# Nanobody Design Review: Immunity Protein 50 from *Actinoplanes*

Target, immunity protein 50 of a polymorphic toxin system (*Actinoplanes*): MTGWTQALGNPEGILAVYGGEPPELAAVHVHEVTLHRDGPSLTVTVDLPVFPARPPAKWVRERYDVVQIQLRFFGLTDVELRGFGTDPMADIVLSPGDPVRVEIVSPVLTLTASAGFVDVAGISAYQAAGSR

Starting nanobody: QVQLVESGGGLVQAGGSLRLSCAASGFTAPISTAYWYRQAPGKEREWVAAINLATGIARYADSVKGRFTISRDNAKNTVYLQMNSLKPEDTAVYYCNVQTIDGSGTYTEYWGQGTQVTVSA

Structure prediction before any mutation:
């Protein structure tokens, strides 16, 4: 069991997809960072670095090879964001606690935040453009 | 048919208590997490509390800590919000939200229609 899933309020889904062994959030592609007044909340959309060894059957049929997740933070109390780009590749640290802390670090993007709660709002997969 | 039905709202004087219920029915995938949100007139929706239904671990927004308690009865597929020491600032429509997970690990979220809570001075 990886450390970052211990910070989640709903770890069961990501653990099920990866047979209890999800990848570390190292060298992940950050697609979106969205701040919402509702909550207030932060959503971060990332591609995971490793495809599961025993993926859902639909993903095999569709020839998907990248897993994407949305991390959603509620009750934000402290947010700093510097930089961004067309494809930031980052390391993400989630620290369990009250508050939960997140730290996203790359050469082009740095984000830190505190939240009352973090969950996985979505898990999906797709086929990377260059893999065909 | 999937349904979330909130109940227990009403009018109460400041200092009073209410207990909200969110009854879930028609779900084919297990509910992993339940949430309460609220939205006061003219304001954005605010997260209030969350509970993991497997572990019972609960988290609260700072504005309600010590006054509100989220709980569950998994046998009845029902989530509760006990609201004590109510203040006029707690006046809002309260929404239940649940997140399910299916056998493939896919999450889906469902919203109830809301229940009005009005706290008079």
């Amino acid at each position: 069991m990886t450390g970052w899933t211990q910070a989640l309020g709903n770890p069961e889904g990501i653990l099920a997809v990866y047979g209890g062994e999800p990848p570390e959030l190292a060298a992940v592609h950050v697609h979106e960072v969205t701040l919402h007044r509702d909550g207030p909340s932060l959503t971060v959309t990332v591609d995971l670095p490793v495809f599961p060894a025993r993926p859902p059957a639909k993903w095999v049929r569709e020839r998907y090879d990248v897993v994407q997740i949305q991390l959603r933070f509620f009750g934000l109390t402290d947010v700093e964001l510097r930089g961004f780009g067309t494809d930031p590749m980052a390391d993400i640290v989630l620290s369990p606690g009250d508050p939960v802390r997140v730290e996203i670090v790359s050469p082009v993007l740095t984000l830190t935040a505190s939240a009352g709660f973090v969950d996985v709002a979505g898990i999906s997969a797709y086929q990377a453009a260059g893999s065909r | 048919q999937v349904q979330l039905v909130e109940s227990g709202g009403g009018l109460v004087q400041a200092g009073g208590s209410l207990r909200l219920s969110c009854a879930a029915s028609g779900f084919t995938a297990p509910i992993s997490t339940a949430y309460w949100y609220r939205q006061a007139p003219g304001k954005e929706r605010e997260w209030v509390a969350a509970i993991n239904l497997a572990t019972g671990i609960a988290r609260y927004a700072d504005s309600v800590k010590g006054r509100f308690t989220i709980s569950r009865d998994n046998a009845k597929n029902t989530v509760y919000l006990q609201m004590n020491s109510l203040k006029p600032e707690d006046t809002a429509v309260y929404y239940c939200n649940v997140q399910t997970i299916d056998g493939s690990g896919t999450y889906t979220e469902y919203w109830g229609q809301g229940t009005q809570v009005t706290v008079s001075a």

Everything below, structures and outcomes alike, is computed from predicted complexes judged at their binding interface, not measured; residues are numbered sequentially along each chain.

## S32R/Y107R

This design puts arginine at S32 in CDR1 and at Y107 in CDR3. Computed binding goes down by a large margin, and the starting nanobody remains the best design so far. Before the change, S32 only grazes target N10 and E12, while Y107 lightly meets target N10, V120, A121 and I123. With both arginines the model finds no docking it trusts, so the new contacts can't be read. One likely reason is that a long, charged side chain suits the small, nonpolar V120–I123 strand poorly, but the two mutations aren't separated here.

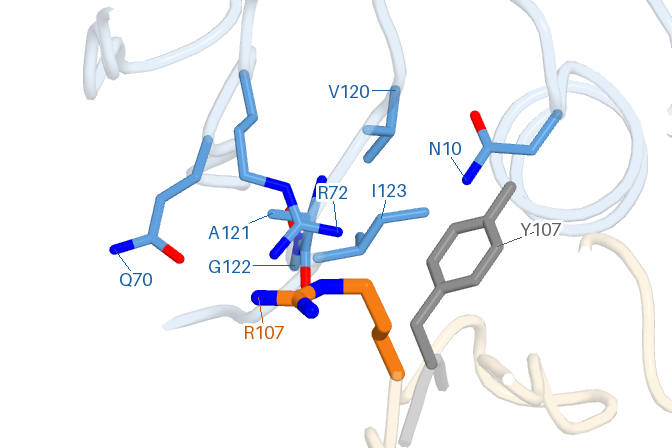
Close-up of Y107R laid onto the earlier design's pose, with the old side chain gray, the new one orange and target residues N10, Q70, R72, V120, A121, G122 and I123 blue. In every panel, a dashed line is a polar contact in that particular model; the text goes by what most predictions agree on, which may be fewer bonds.

## S104D/E109D

Two CDR3 positions become aspartate, S104 and E109. Computed binding stays about level, so neither mutation is kept. S104 makes slight contact with target P56, and D104 adds an equally slight touch on V17. E109 starts with a salt bridge to target R72; D109 keeps the charge but only brushes R72, probably because its side chain is shorter. Losing that salt bridge costs nothing visible in this pair, though D104 could be masking a small effect.

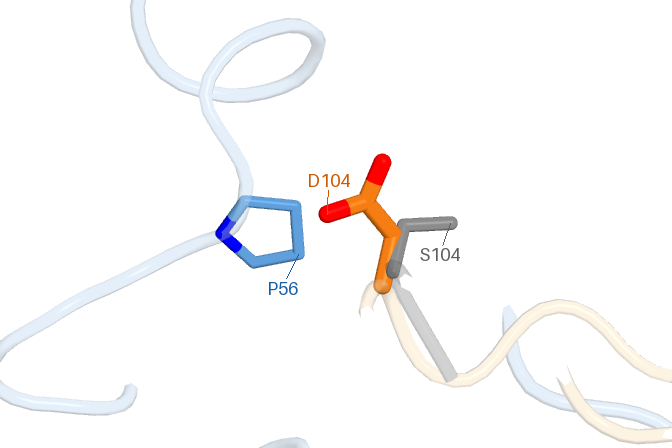
Close-up of S104D, with target residue P56 drawn.

## G105F

A single mutation replaces G105, in CDR3, with phenylalanine. It is predicted to boost binding by a large margin and becomes the best design so far. Glycine has no side chain to offer and just grazes target V17 and I123. F105 lies against target A16, V17 and P56, a nonpolar patch where a helix meets a loop. Filling it with a large aromatic ring is the likely source of the gain, and here no second mutation shares the credit. There are small costs elsewhere: the binder's I101 loosens its packing on target G13, and the binder's D62 comes near D98, which is also negative.

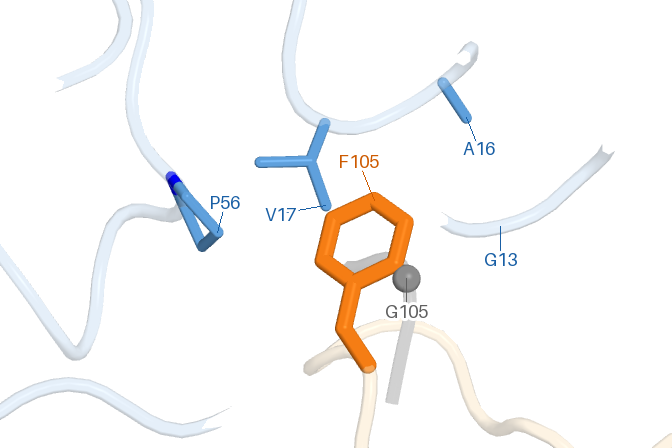
Close-up of G105F, with target residues G13, A16, V17 and P56 drawn.

## T55A/I101L

Built on G105F, this design trims T55 in CDR2 to alanine and swaps I101 in CDR3 for leucine. Computed binding is essentially unchanged, and the mutations are not carried forward. T55 has only a faint contact with target E12, which A55 gives up. I101 and L101 both touch target G13 lightly. With so little contact at stake at either position, a flat result is unsurprising.

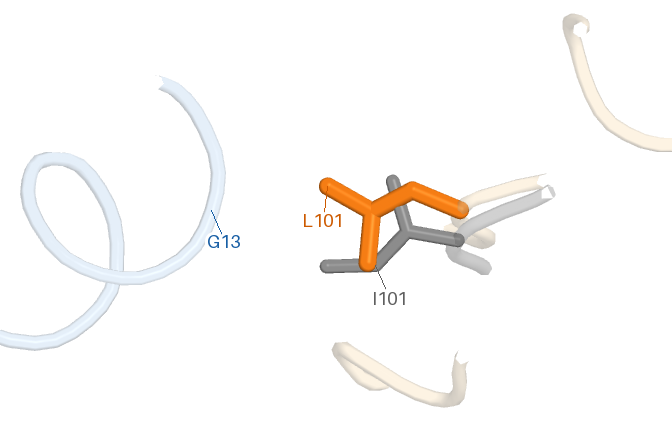
Close-up of I101L, with target residue G13 drawn.

## L53I/I101L

Here I101L returns, joined by L53I in CDR2. Computed binding goes up, plainly though not dramatically, and both mutations are carried forward in the new best design so far. The contacts do not explain why. Neither L53 nor I53 consistently reaches the target, and position 101 again makes only a light touch on G13. Since I101L brought no gain alongside T55A, L53I may matter more, but neither mutation has been tested alone.

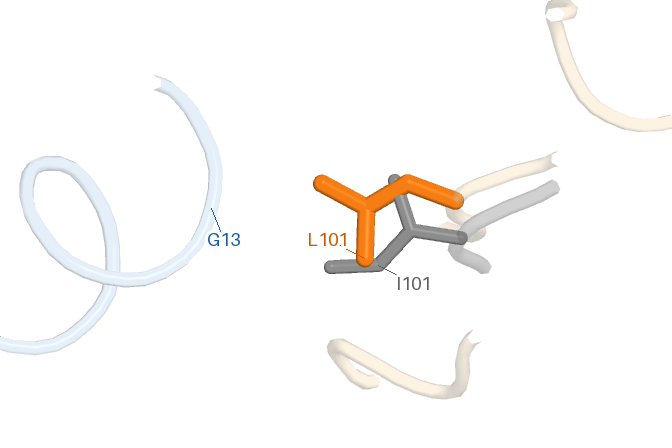
Close-up of I101L in the design that also carries L53I, with target residue G13 drawn.

## A50V/Y107K

This design enlarges A50 in CDR2 to valine and changes Y107 in CDR3 to lysine. Computed binding falls sharply, and the best design so far stands. A50 packs against target F117. Y107, now more engaged than in the starting nanobody, packs along target V120, A121, G122 and I123. With the mutations, the predicted docking is no longer reliable, so the lost contacts can't be traced. Lysine trades an aromatic ring for a flexible charged chain on a nonpolar strand, a plausible problem, but A50V may contribute too.

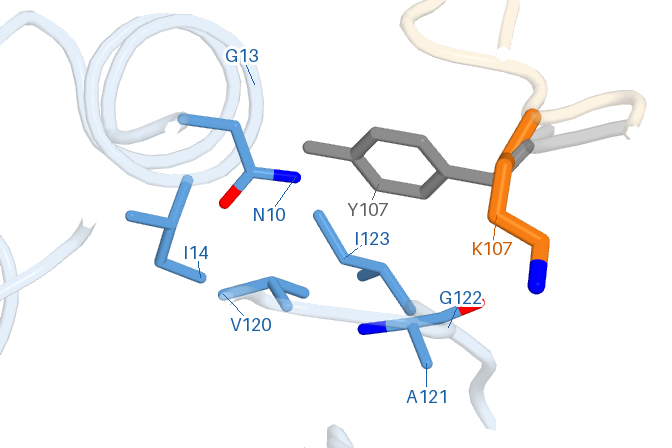
Close-up of Y107K laid onto the earlier design's pose, with target residues N10, G13, I14, V120, A121, G122 and I123 drawn.

## Y35F/F105L

Y35 in CDR1 becomes phenylalanine, and F105 in CDR3 becomes leucine. The pair is predicted to diminish binding, and it is dropped. Y35 packs on target F74 and F117 and hydrogen-bonds to D119; F35 keeps the packing but cannot make that bond without the hydroxyl. L105 still packs on target V17, but trades A16 and P56 for W59. Both a lost polar contact and a smaller, nonaromatic side chain could account for the drop, and the design can't say which weighs more.

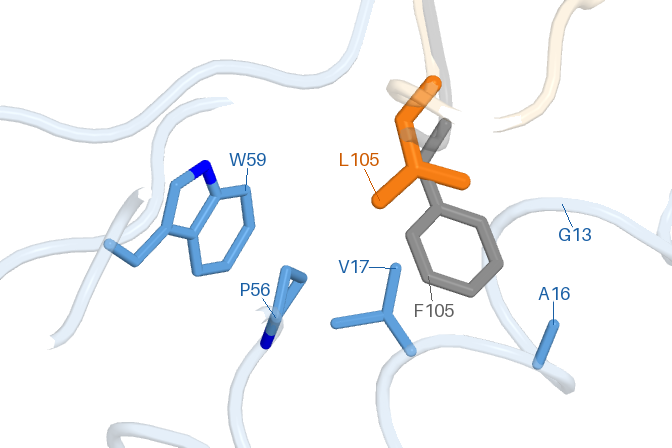
Close-up of F105L, with target residues G13, A16, V17, P56 and W59 drawn.

## N52D/Y107R

N52 in CDR2 turns to aspartate while Y107 in CDR3 turns to arginine. Computed binding goes down by a large margin, leaving the best design so far in place. N52's side chain hydrogen-bonds to target E12 and to the backbone of G9, and Y107 packs along V120–I123. The mutated complex has no dependable predicted pose. D52 would put a negative charge where the binder had been bonding to an acidic residue, a likely source of repulsion, but Y107R is an equally live suspect.

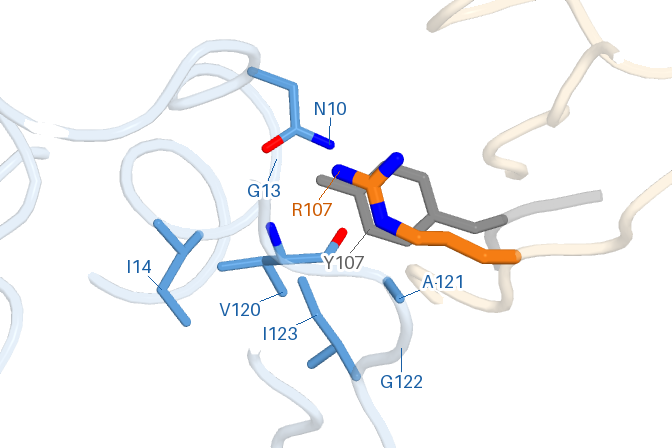
Close-up of Y107R in the design that also carries N52D, with target residues N10, G13, I14, V120, A121, G122 and I123 drawn.

## Y35S/Y107F

This design cuts Y35 in CDR1 down to serine and removes the hydroxyl from Y107 in CDR3 by making it phenylalanine. Computed binding drops heavily, and the mutations are rejected. S35 no longer reaches the target steadily, so the packing on F74 and F117 and the hydrogen bond to D119 all go. F107, by contrast, still packs on V120, A121, G122 and I123. Elsewhere the binder loses R45's backbone hydrogen bond to target D38 and Q99's side-chain bond to the backbone of V120. Serine's small size probably leaves a gap at position 35, though a cost from Y107F can't be excluded.

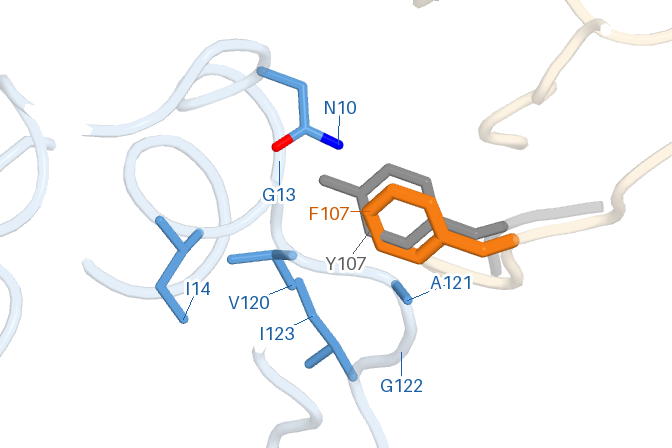
Close-up of Y107F, with target residues N10, G13, I14, V120, A121, G122 and I123 drawn.

## Q99L/Y107R

Both mutations sit in CDR3: Q99 to leucine and Y107 to arginine. Computed binding again goes down by a large margin, with nothing carried forward. Q99 hydrogen-bonds to target N10 and to the backbone of V120; L99 merely skims N10, V120 and A121, as expected of a side chain that cannot hydrogen-bond. R107 bonds to the backbone of A121 and packs on A121 and G122, but loses V120 and I123 and sits near target R72, another positive charge. R45's backbone bond to D38 disappears as well. F105 swaps A16 for I123, and W47 gains packing on target G39.

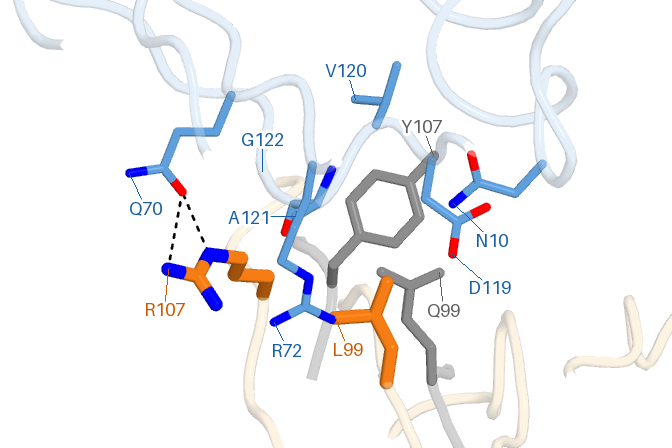
Close-up of Y107R and Q99L, with target residues N10, Q70, R72, D119, V120, A121 and G122 drawn.

## S32L/I57F

S32 in CDR1 becomes leucine, and I57 in CDR2 becomes phenylalanine. The pair is predicted to boost binding, a clear gain, and both mutations join the best design so far. Neither original residue holds steady contact with the target. L32 packs on target N10 and E12, while F57 packs on G9 and F117; the binder's W47 also gains packing on G39. Larger hydrophobic side chains filling unused space is a reasonable explanation, though the gain can't be divided between them.

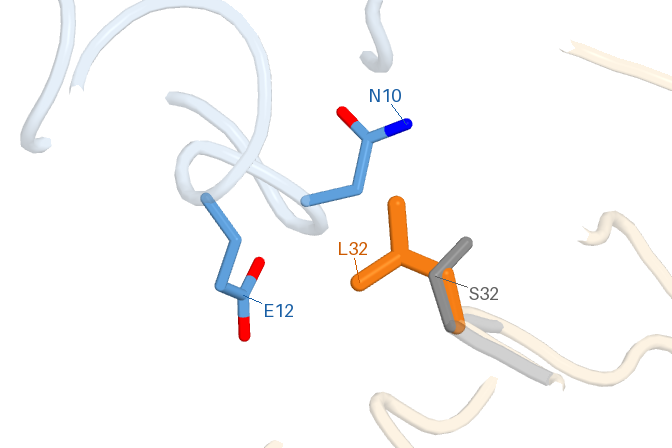
Close-up of S32L, with target residues N10 and E12 drawn.

## L32F/L101A

The new L32 is changed to phenylalanine, and L101 in CDR3 is reduced to alanine. Computed binding falls by a large margin, so both leucines stay. F32 loses the packing on target N10 and E12 and only grazes G13. A101 gives up the slight contact L101 had with G13. The bulkier ring apparently doesn't fit where leucine did, but the shared design leaves room for a cost at position 101.

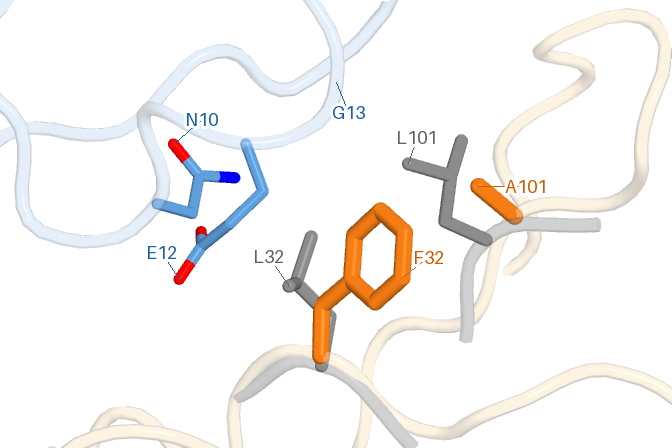
Close-up of L32F and L101A, with target residues N10, E12 and G13 drawn.

## L101I/Y107W

In CDR3, L101 goes back to isoleucine and Y107 becomes tryptophan. Computed binding drops sharply, and the best design so far is unchanged. On paper the local contacts look richer: I101 lightly touches target G13, V17 and I123, while W107 keeps all of Y107's packing and adds a side-chain hydrogen bond to the backbone of A121. Yet L32 loses its packing on N10 and E12. Tryptophan's extra bulk may disturb the neighboring fit, though the contacts don't prove it.

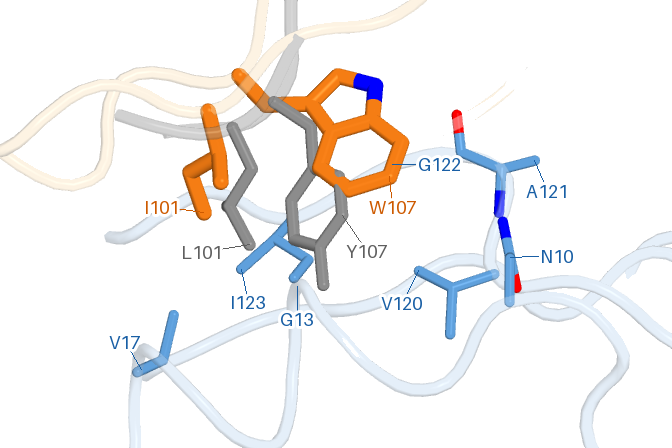
Close-up of Y107W and L101I, with the old binder laid onto the new pose and target residues N10, G13, V17, V120, A121, G122 and I123 drawn.

## T33V/F57A

T33 in CDR1 becomes valine and F57 in CDR2 becomes alanine. Computed binding holds about steady, and the mutations are not adopted. V33 keeps T33's packing on target F117 and adds N10. A57 loses F57's contacts with G9 and F117, but R59 gains side-chain hydrogen bonds to the backbones of G97 and G116. These gains may offset the lost ring.

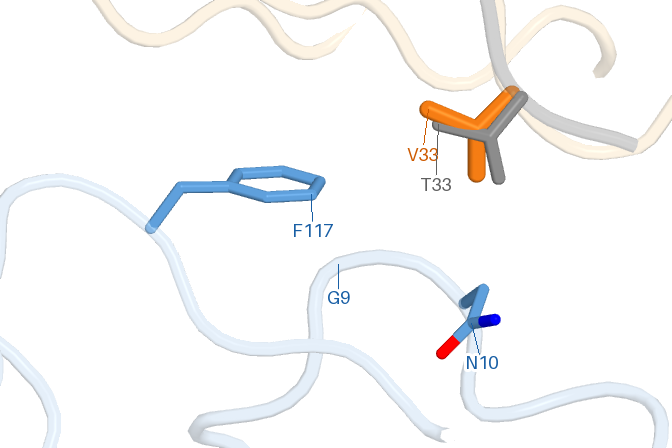
Close-up of T33V, with target residues G9, N10 and F117 drawn.

## L32K/E109D

L32 in CDR1 becomes lysine, and E109 in CDR3 becomes aspartate. Computed binding barely moves, so the best design so far is kept. K32 has no steady contact in place of L32's packing on target N10 and E12. D109 preserves the salt bridge to R72 and is no longer close to the like-charged D119. That relief might balance the loss at position 32, but this is only a possibility.

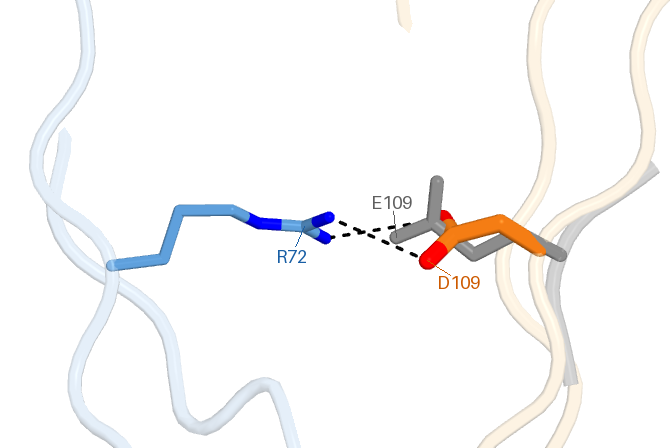
Close-up of E109D, with target residue R72 drawn.

## L32Q/R59L

L32 in CDR1 becomes glutamine, and R59 in CDR2 becomes leucine. Computed binding goes down by a large margin, and neither mutation is kept. Q32 only skims target E12. R59 packs on D98, G116 and F117 and forms a salt bridge with D98; uncharged L59 retains only the F117 packing. F57 also loses G9 and F117, and the binder's D62 ends up near D98 without R59's positive charge to offset it. Losing that charge is a likely contributor, though Q32 shares the design.

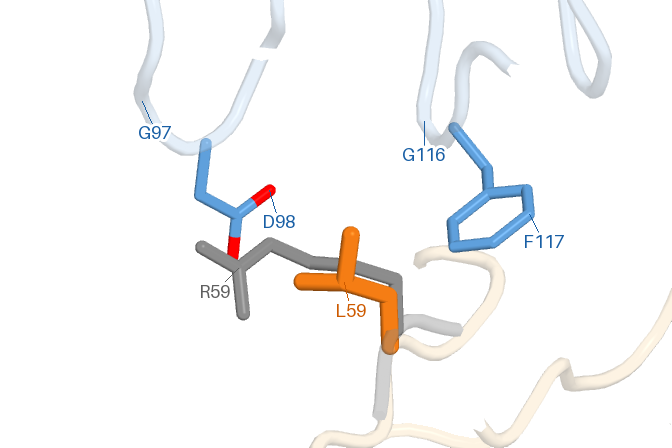
Close-up of R59L, with target residues G97, D98, G116 and F117 drawn.

## F57W/Y107K

F57 in CDR2 becomes tryptophan, and Y107 in CDR3 becomes lysine. Computed binding falls heavily, and both mutations are discarded. W57 still packs on target G9 and F117, and K107 still packs on V120, A121, G122 and I123. The visible loss is L32's packing on N10 and E12. That alone hardly explains so large a drop, since L32K/E109D loses it too and holds level.

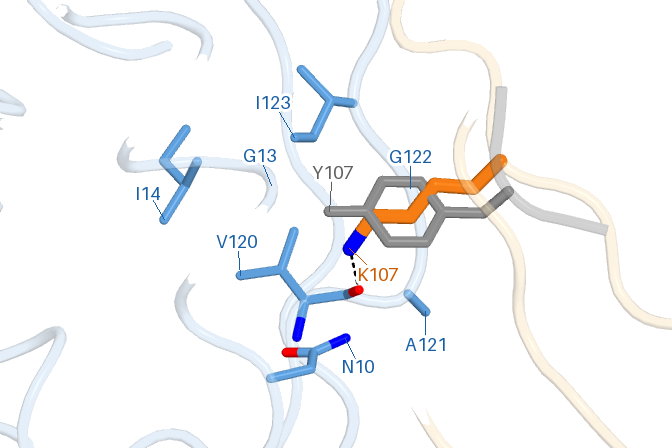
Close-up of Y107K in the design that also carries F57W, with target residues N10, G13, I14, V120, A121, G122 and I123 drawn.

## The best design overall

The best design is the S32L/I57F one, which also carries G105F, L53I and I101L. Its computed binding is far above that of the starting nanobody.

Final nanobody: QVQLVESGGGLVQAGGSLRLSCAASGFTAPILTAYWYRQAPGKEREWVAAINIATGFARYADSVKGRFTISRDNAKNTVYLQMNSLKPEDTAVYYCNVQTLDGSFTYTEYWGQGTQVTVSA

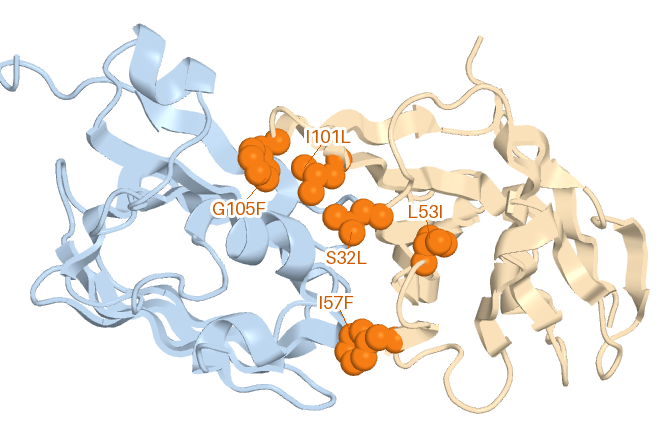
The whole final complex, with the target pale blue, the binder pale orange and the side chains that differ from the start shown as orange spheres.

## What this target wants from a binder

The predictions favor a large aromatic at binder position 105, against target A16, V17 and P56. This is the clearest lesson, because G105F was tested alone. Leucine there came with a loss, though beside Y35F.

Position 107 favors tyrosine along V120–I123. Arginine, lysine, tryptophan and phenylalanine all appear in designs that fall sharply, but always with a partner mutation, and contacts sometimes survive. Tyrosine also looks best at 35, where it combines packing on F74 and F117 with a hydrogen bond to D119.

Near target D98, keep a positive charge at R59. Polar side chains at N52 and Q99 suit the hydrogen bonds around G9, N10, E12 and V120, though their replacements were never isolated from changes at Y107.

Leucine at 32 and phenylalanine at 57 helped as a pair, yet lysine at 32 and alanine at 57 were each tolerated in other pairs, so neither contact looks indispensable. E109 can shorten to aspartate without visible cost. Avoid charge on the nonpolar V120–I123 strand, and avoid trimming the aromatics that fill the surface around F74 and F117, unless a single-mutation test says otherwise.